User: What is the target, and where does the binder sit on it?

Target sequence: MAKNQGKRFEEDFKSSMPDYCWAYRLRDSAGTWQGGENTRFTPSNICDFIVLANKNMYLLELKTIEGTSLPFSCIRENQVKELSKIDKSNIKPVFVINFRKRERTYMVAAKKVKEFIDKAERKSIPIAWCKENGIEIEGIKKRTRFRYKLDGVLL

Starting binder sequence: MSREFRRRLERAKKELEPDIREIADGIIEAVGEFSDSFLRMLYEAFKAGGLDDLAEELKEAREQ

Predicted structure:
């Protein structure tokens, strides 16, 4: 059995983009990763998606997990640092955290994620914290795939 | 990518171009506040996404 649940989340999320936004998945860039060295390895990539909608640039880092807490080991330090230091009102760096078994998804500002990591006595971000500190993205289950309602969230 | 999806994407890009310009101008004005990795990734995304003019303006701002 193929275990590609993380890829399913990213595909479902990409398929859910509103028609009125420009969206680009950074891993889709042909030949932009280490060249002749034609590898997909890119240690400096700070997010998965750039979305331009309604005068905002969203920098989206997608995380998906089967459990109810996202381990800090799943978050690259350079991503959190780079995303959290961006301080322009129309640029919105966020983590999109998908809890697969609970079928819940939250968008949380990168600055809040960094503050939690810096102050936490634990080594993971619990789903309850995401509920209190983020915005829930509604997922509508269609047979075996999800459609995410992004309109009210990316505005 | 189907022909219909490409047309919808192209229409969306056209409708968003003034907003994209405003964002890009803000980034260019403050180019020194952004890391090289971020600016390089943004350049590549703009080029791949069909926003060539904005990508070149960003590159020129970095090079002075």
């Amino acid at each position: 059995m193929a275990k590609n649940q993380g890829k399913r989340f990213e595909e479902d999320f990409k398929s859910s983009m509103p028609d009125y936004c420009w969206a680009y998945r950074l891993r889709d860039s042909a030949g932009t990763w280490q060249g002749g060295e034609n590898t997909r390895f890119t240690p400096s990539n700070i997010c998965d998606f750039i979305v331009l909608a309604n005068k905002n640039m969203y920098l989206l880092e997608l995380k998906t997990i089967e459990g109810t807490s996202l381990p800090f080991s799943c978050i690259r330090e350079n991503q959190v640092k780079e995303l959290s230091k961006i301080d322009k009102s129309n640029i919105k760096p966020v983590f999109v955290i998908n809890f697969r078994k609970r079928e819940r998804t939250y968008m949380v500002a990168a600055k809040k994620v960094k503050e939690f990591i810096d102050k936490a006595e634990r080594k993971s971000i619990p789903i309850a914290w995401c509920k209190e500190n983020g915005i829930e993205i509604e997922g509508i289950k269609k047979r075996t795939r999800f459609r995410y309602k992004l309109d009210g969230v990316l505005l | 990518m189907s022909r219909e999806f490409r047309r919808r994407l192209e229409r969306a890009k056209k409708e968003l171009e003034p907003d994209i310009r405003e964002i890009a101008d803000g980034i260019i004005e403050a180019v020194g506040e952004f890391s090289d990795s971020f600016l390089r990734m943004l350049y590549e995304a703009f080029k791949a996404g069909g926003l060539d003019d904005l990508a070149e303006e960003l590159k020129e701002a970095r090079e002075q």

Model: The target is RecU, a Holliday junction resolvase from Clostridiaceae. The site centres on aromatic and aliphatic strand residues, including W22, Y24, L52 and M57, bordered by loops carrying charges such as D19, K55 and K88. The 64-residue minibinder meets it mainly through its first two helices. All structures and binding effects here are computed rather than measured, and they may be mistaken.

User: With the starting binder as the baseline, does binding survive F38->D and L51->A intact?

Model: No, it is predicted to weaken greatly. In the baseline, binder F38 on helix 2 rests against target I46, L59 and I86, and binder L51, in a loop, touches target W22. The mutant cannot be placed reliably, so its contacts are unknown. A charge in that hydrophobic patch is a plausible cause, though neither substitution is tested alone.

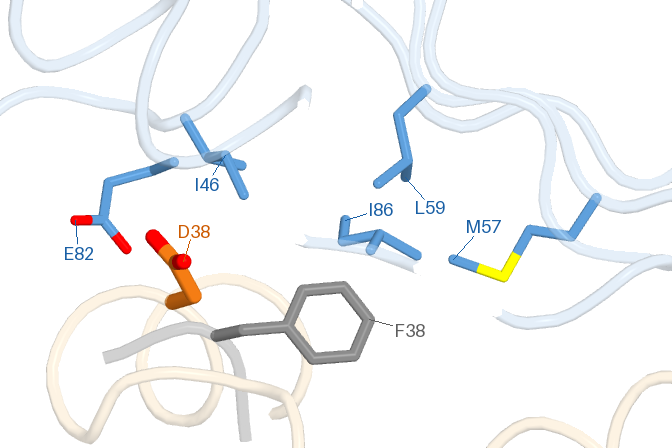
Binder F38->D near target I46, L59 and I86, with the old side chain gray, the new one orange and target residues blue. Throughout, dashed lines are the polar contacts of just the one model drawn; some don't hold up in repeat predictions, and the text doesn't count them.

User: True or false: R8->H, F38->W and A45->F would boost affinity.

Model: False; predicted affinity goes down. Binder R8 originally forms a salt bridge with target D19, while binder F38 occupies the hydrophobic patch and A45 lies against target Y24. Larger rings may crowd helix 2, but the mutant's position is too uncertain to tell.

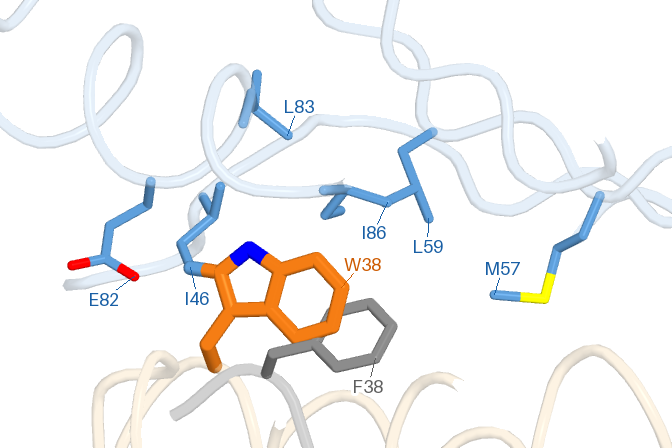
Binder F38->W among target I46, M57, L59 and I86.

User: State how L16->R, D19->L and E22->D alter the interaction.

Model: They leave the modelled interaction about the same. On helix 1, position 16 trades packing against target C21 and W22 for hydrogen bonds to target N54 and the backbone of Y20 and A53. Binder L19 still touches target K55, while the shorter D22 has no lasting contact. Polar gains may offset the lost packing, and the baseline stays.

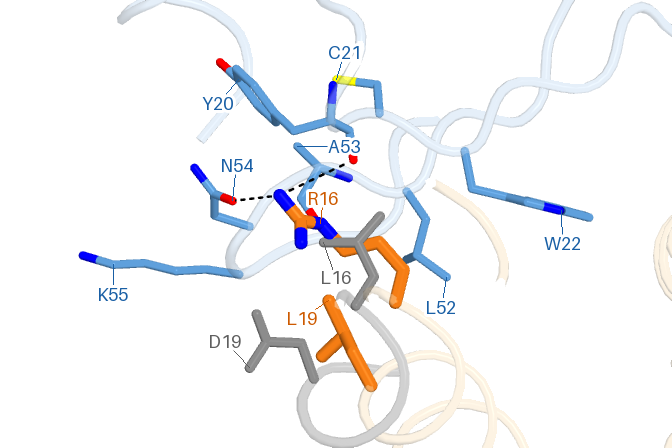
Binder L16->R and D19->L beside target Y20, W22, N54 and K55.

User: Tell me whether L9->Q improves affinity.

Model: Yes, predicted affinity improves. Binder L9 on helix 1 has no consistent partner, whereas Q9 hydrogen bonds to the backbone of target C21 and A23 and leans on W22. Glutamine's amide can both donate and accept hydrogen bonds, which probably suits this exposed backbone as leucine cannot. Binder D19 also gains a salt bridge to target K55. This mutant becomes the baseline.

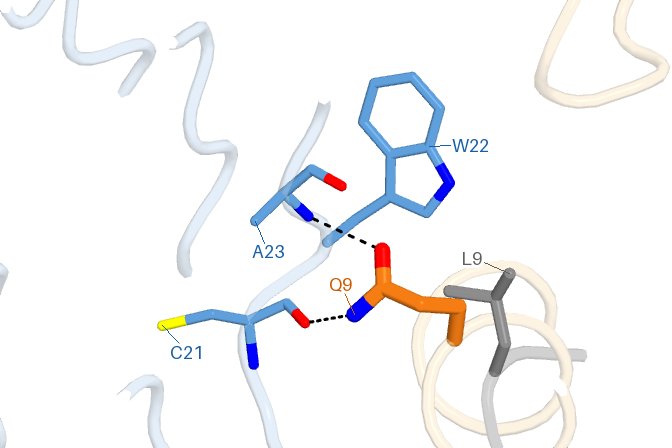
Binder L9->Q beside target C21, W22 and A23.

User: Are Q9->L and D19->L expected to increase affinity?

Model: No; a large decrease is expected. Binder L9 touches target Y20 but cannot replace glutamine's hydrogen bonds, and binder positions 19 and 22 both lose their salt bridges to target K55. Given the result for L9->Q alone, the reversal probably accounts for much of the drop.

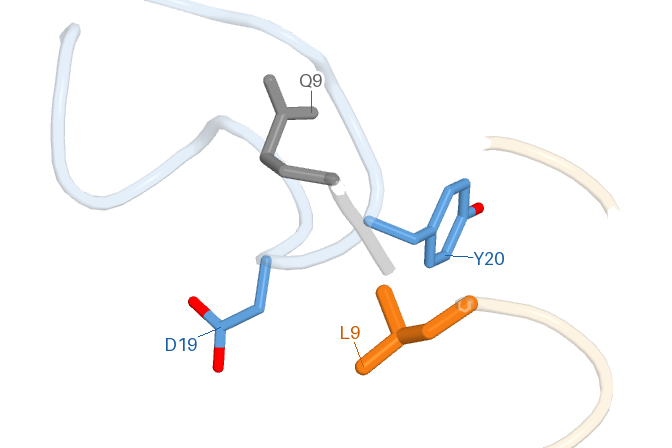
Binder Q9->L near target D19 and Y20, with the old binder laid onto the new pose.

User: Does binding survive F5->E, A12->Y and R62->N intact?

Model: No, it weakens in the prediction. Binder position 5 loses target K14, and position 62, on helix 3, loses target W33. Binder Y12 touches target W22 as alanine does, but Q9 loses its hydrogen bonds to the target backbone. The bulky tyrosine may push that stretch of helix 1 away, although its effect is not isolated.

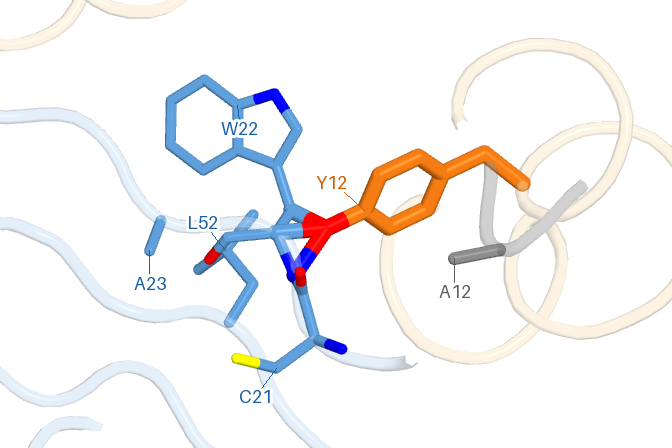
Binder A12->Y near target C21, W22 and A23, with the old binder superimposed on the new pose.

User: True or false: E33->I would boost affinity.

Model: False; computed affinity falls. Binder E33, at the end of helix 1, forms a salt bridge with target K88, while isoleucine only grazes target D87. This charged loop apparently rewards a complementary charge more than a hydrophobic side chain.

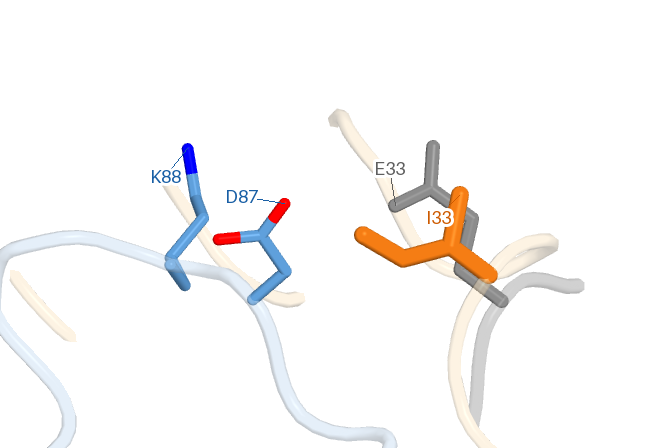
Binder E33->I beside target D87 and K88.

User: State how D36->Y, A45->G and E63->Q alter the interaction.

Model: The predicted interaction is diminished. Binder position 36 swaps a hydrogen bond to target W33 for packing against W33 and Q34. Binder G45 loses alanine's firm contact with target Y24, and position 63 stays out of the interface. Glycine removes a methyl group and tends to destabilize helices, so it may contribute.

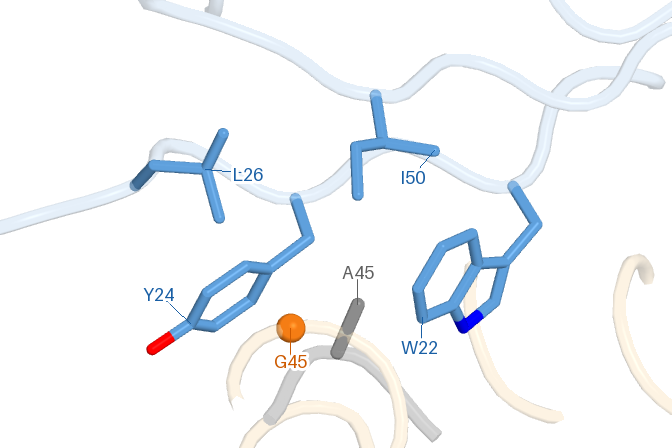
Binder A45->G facing target W22, Y24, L26 and I50.

User: Does G49->A improve affinity?

Model: No, predicted affinity is steady. At the end of helix 2, the added methyl turns a glancing contact with target W22 into packing. However, binder L39, R40 and Y43 lose touch with target W33, possibly cancelling any gain. The baseline still carries only L9->Q.

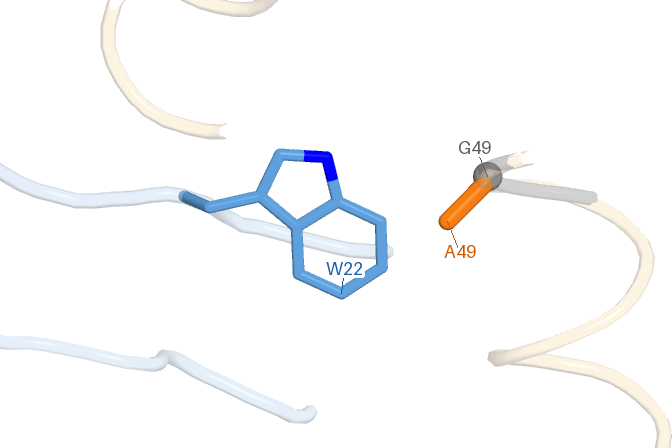
Binder G49->A next to target W22.

User: Are K13->R and A45->V expected to increase affinity?

Model: Yes, an increase is expected. Binder R13 lies against target W22 just as lysine does, while V45 reaches target W22 and I50 as well as Y24. Binder E44 also gains a hydrogen bond to target Y24. Fuller packing around these rings may help, but neither substitution can be credited alone. Both enter the baseline.

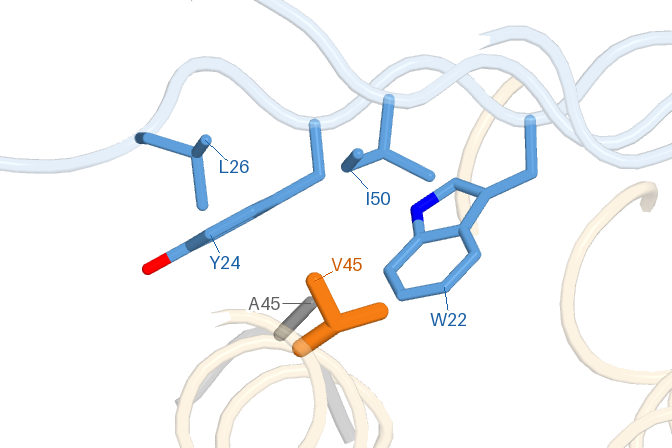
Binder A45->V facing target W22, Y24, L26 and I50.

User: Does binding survive R8->H, A12->G and F34->H intact?

Model: No, modelled binding weakens sharply. Binder H8 hydrogen bonds to the backbone of target P18 and C21 but gives up the salt bridge to target D19. Binder G12 retains only a faint contact with target W22. In the binder's loop, H34 keeps target K88 but loses I91. The new hydrogen bonds seemingly cannot repay the lost charge pairing and hydrophobic contact.

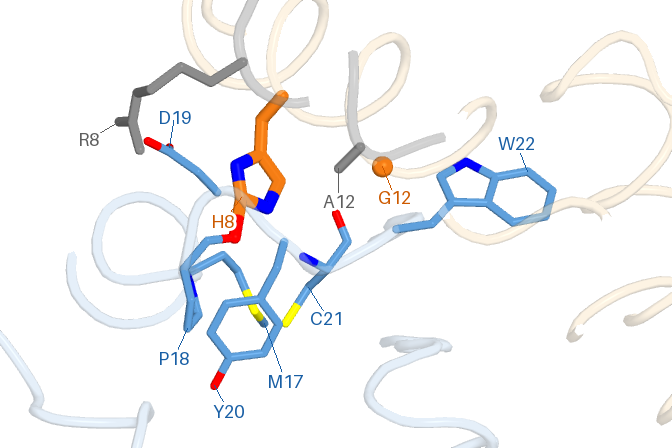
Binder R8->H and A12->G along target P18, D19, C21 and W22.

User: True or false: E44->Q would boost affinity.

Model: False; predicted affinity stays level. Binder E44 on helix 2 hydrogen bonds to target Y24 and the R27 backbone and forms a salt bridge with R27, whereas glutamine merely brushes them. Those bonds may contribute little overall, perhaps because water competes for the same groups.

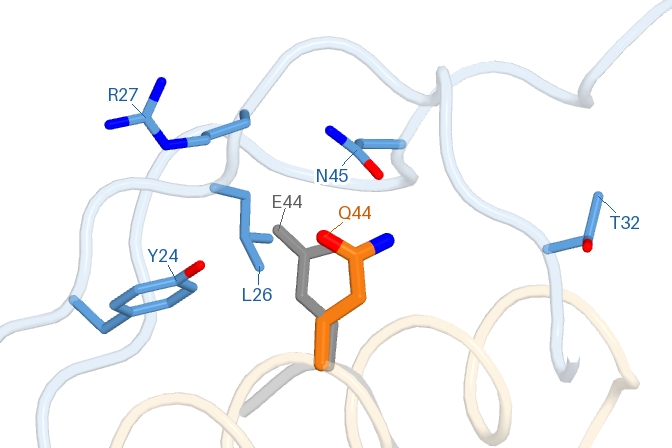
Binder E44->Q near target Y24, L26 and R27.

User: State how I20->F alters the interaction.

Model: The computed interaction is essentially unaltered. Binder I20 on helix 1 contacts target W22 and L52, while phenylalanine contacts L52 and M57. One hydrophobic contact appears to stand in for another, and the baseline keeps isoleucine.

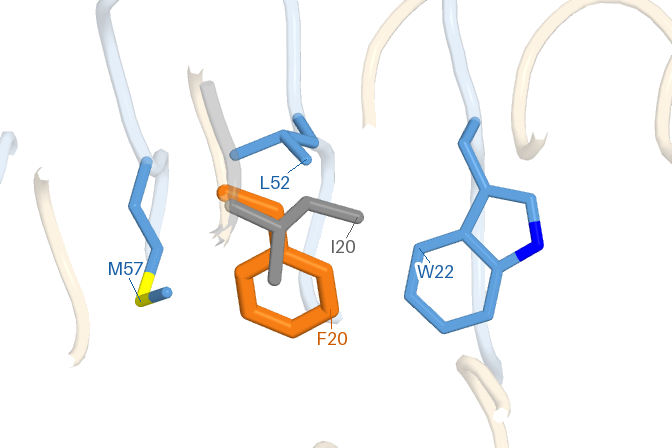
Binder I20->F among target W22, L52 and M57.

User: Tell me whether R40->S improves affinity.

Model: No, modelled affinity holds steady. Binder R40 on helix 2 lies against target W33 and T42, while the short serine scarcely reaches W33. Binder Y43 loses target W33 too, which suggests that this packing is dispensable.

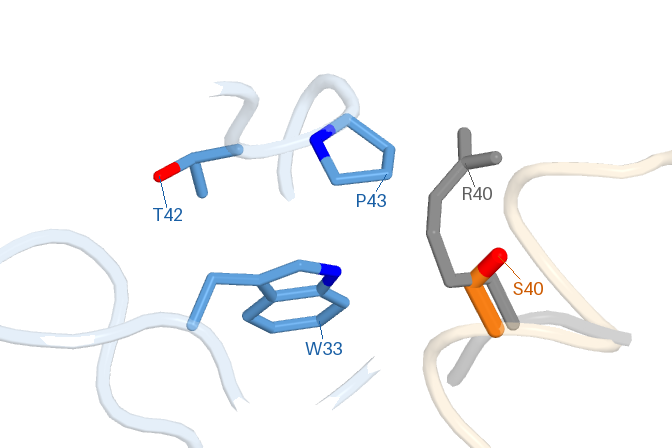
Binder R40->S near target W33, T42 and P43.

User: Are F5->D and L42->I expected to increase affinity?

Model: No; little change is expected. Binder D5 gives up phenylalanine's contacts with target K14 and S15, while binder I42 preserves leucine's contact with target M57. The start of helix 1 seems tolerant, and position 42 remains hydrophobic and similar in size.

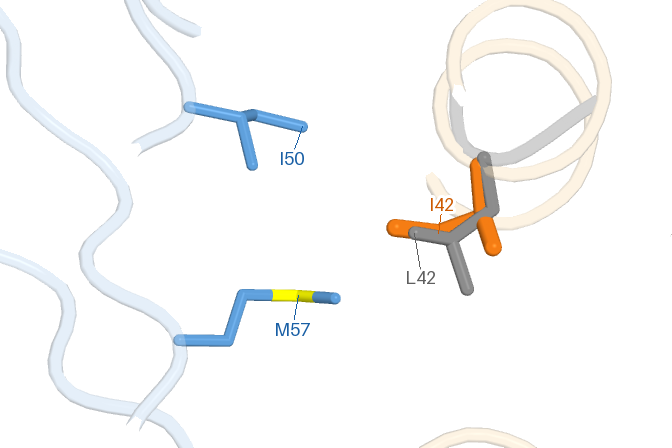
Binder L42->I beside target I50 and M57.

User: Does binding survive I20->F, F38->V and V45->A intact?

Model: Yes, and it is predicted to improve. Binder F20 again exchanges target W22 for M57 while keeping L52. Binder V38 retains only target I86, and A45 only target I50. Nearby, binder S37 gains target I46, and binder M41 moves from target I46 and I50 to C47.

Since I20->F alone is neutral, the smaller helix 2 side chains may let the interface settle differently, but the contacts do not clearly explain the gain. All three substitutions enter the baseline.

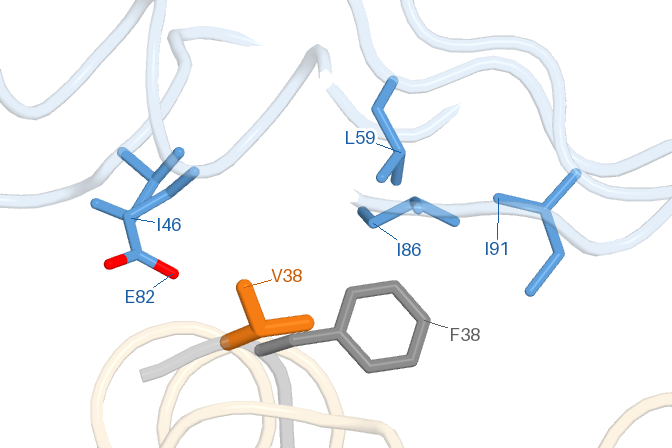
Binder F38->V among target I46, L59, I86 and I91.

User: True or false: I23->V, A30->K and M41->S would boost affinity.

Model: False; predicted affinity drops. Binder M41 nestles against target L26, C47 and L59, of which serine keeps only L26, adding a hydrogen bond to the target I46 backbone. Binder V23 keeps target M57 and trades N56 for K55, while position 30 skims target K88 either way. Losing methionine's long hydrophobic side chain is a likely contributor, though it is not isolated.

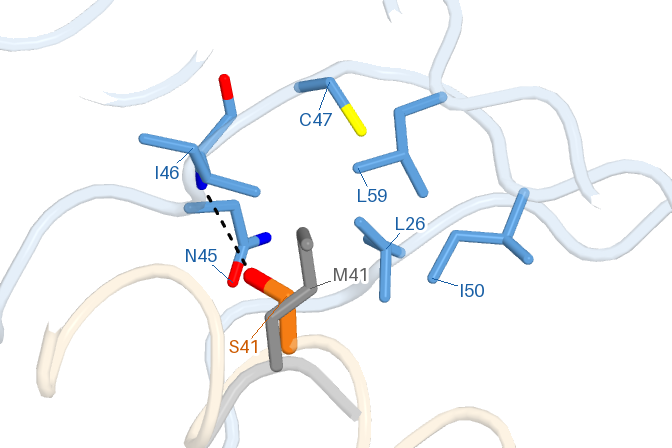
Binder M41->S among target L26, I46, C47 and L59.

User: State how F20->R and K59->N alter the interaction.

Model: The modelled interaction is greatly diminished. Binder R20 loses phenylalanine's contacts with target L52 and M57, the binder shifts, and its Q9 loses the hydrogen bond to target C21. Position 59, on helix 3, has no stable target contact before or after. The likelier cause is therefore a charge facing a hydrophobic surface.

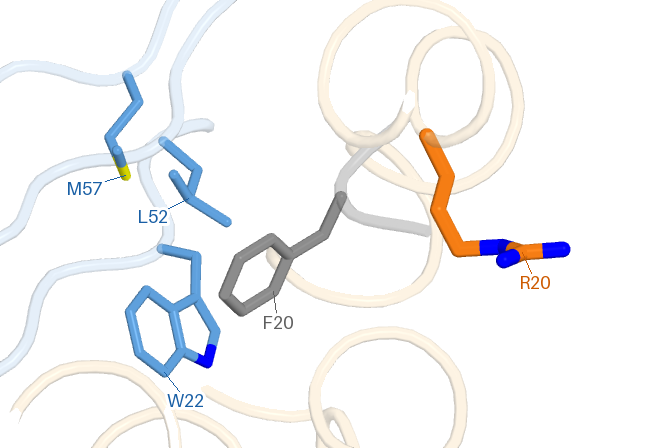
Binder F20->R near target W22, L52 and M57.

User: Do D19->Q and E44->Q improve affinity?

Model: No, predicted affinity is about the same. Binder positions 19 and 22 lose their salt bridges to target K55. Binder Q44 still touches target Y24 but hydrogen bonds to the target T32 backbone in place of Y24 and R27. These polar contacts appear replaceable, and the baseline stays.

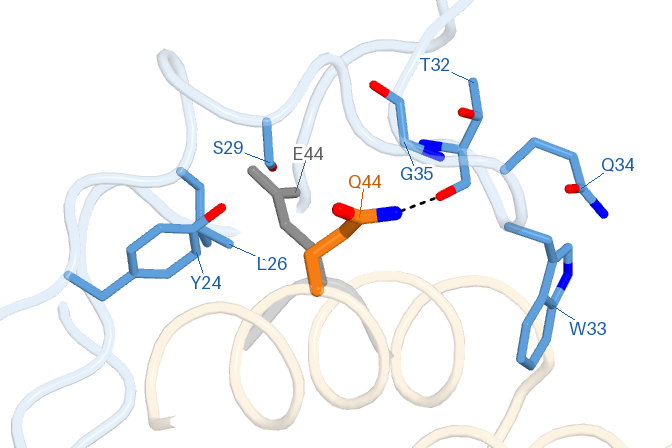
Binder E44->Q near target Y24, S29 and T32.

User: Which design is best overall?

Model: It is the mutant carrying L9->Q, K13->R, I20->F and F38->V, with position 45 back at alanine. It is predicted to bind far better than the start, and its interface is modelled with confidence.

Final sequence: MSREFRRRQERARKELEPDFREIADGIIEAVGEFSDSVLRMLYEAFKAGGLDDLAEELKEAREQ

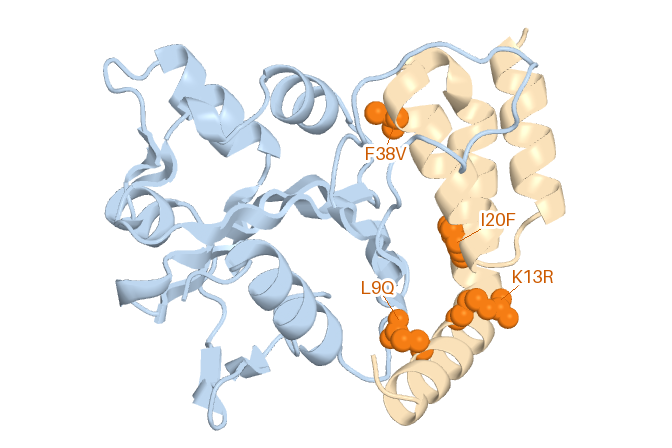
The final complex, with the target pale blue, the binder pale orange and side chains that differ from the start as orange spheres.

User: What does this target want from a binder?

Model: The predictions favor hydrophobic packing across the target's strands, supported by well-placed polar groups. The clearest evidence, from single substitutions, is for glutamine at binder position 9, bonding to the backbone of target C21 and A23, and glutamate at 33, within reach of target K88.

On helix 1, they also favor isoleucine or phenylalanine at 20 against target L52, with alanine at 12 and arginine at 13 against target W22. Beyond it, they favor phenylalanine at 34 against target I91, valine or phenylalanine at 38 against target I86, methionine at 41 against target L26 and L59, and alanine or valine at 45. Most of these preferences rest on combined substitutions and are less certain. Binder positions 5, 19, 40 and 44 appear more forgiving.

The predictions disfavor mutants that put a charge at 20 or 38, glycine or a large ring at 12 or 45, tryptophan at 38 or serine at 41, as well as those with an aliphatic side chain in place of the polar one at 9 or 33.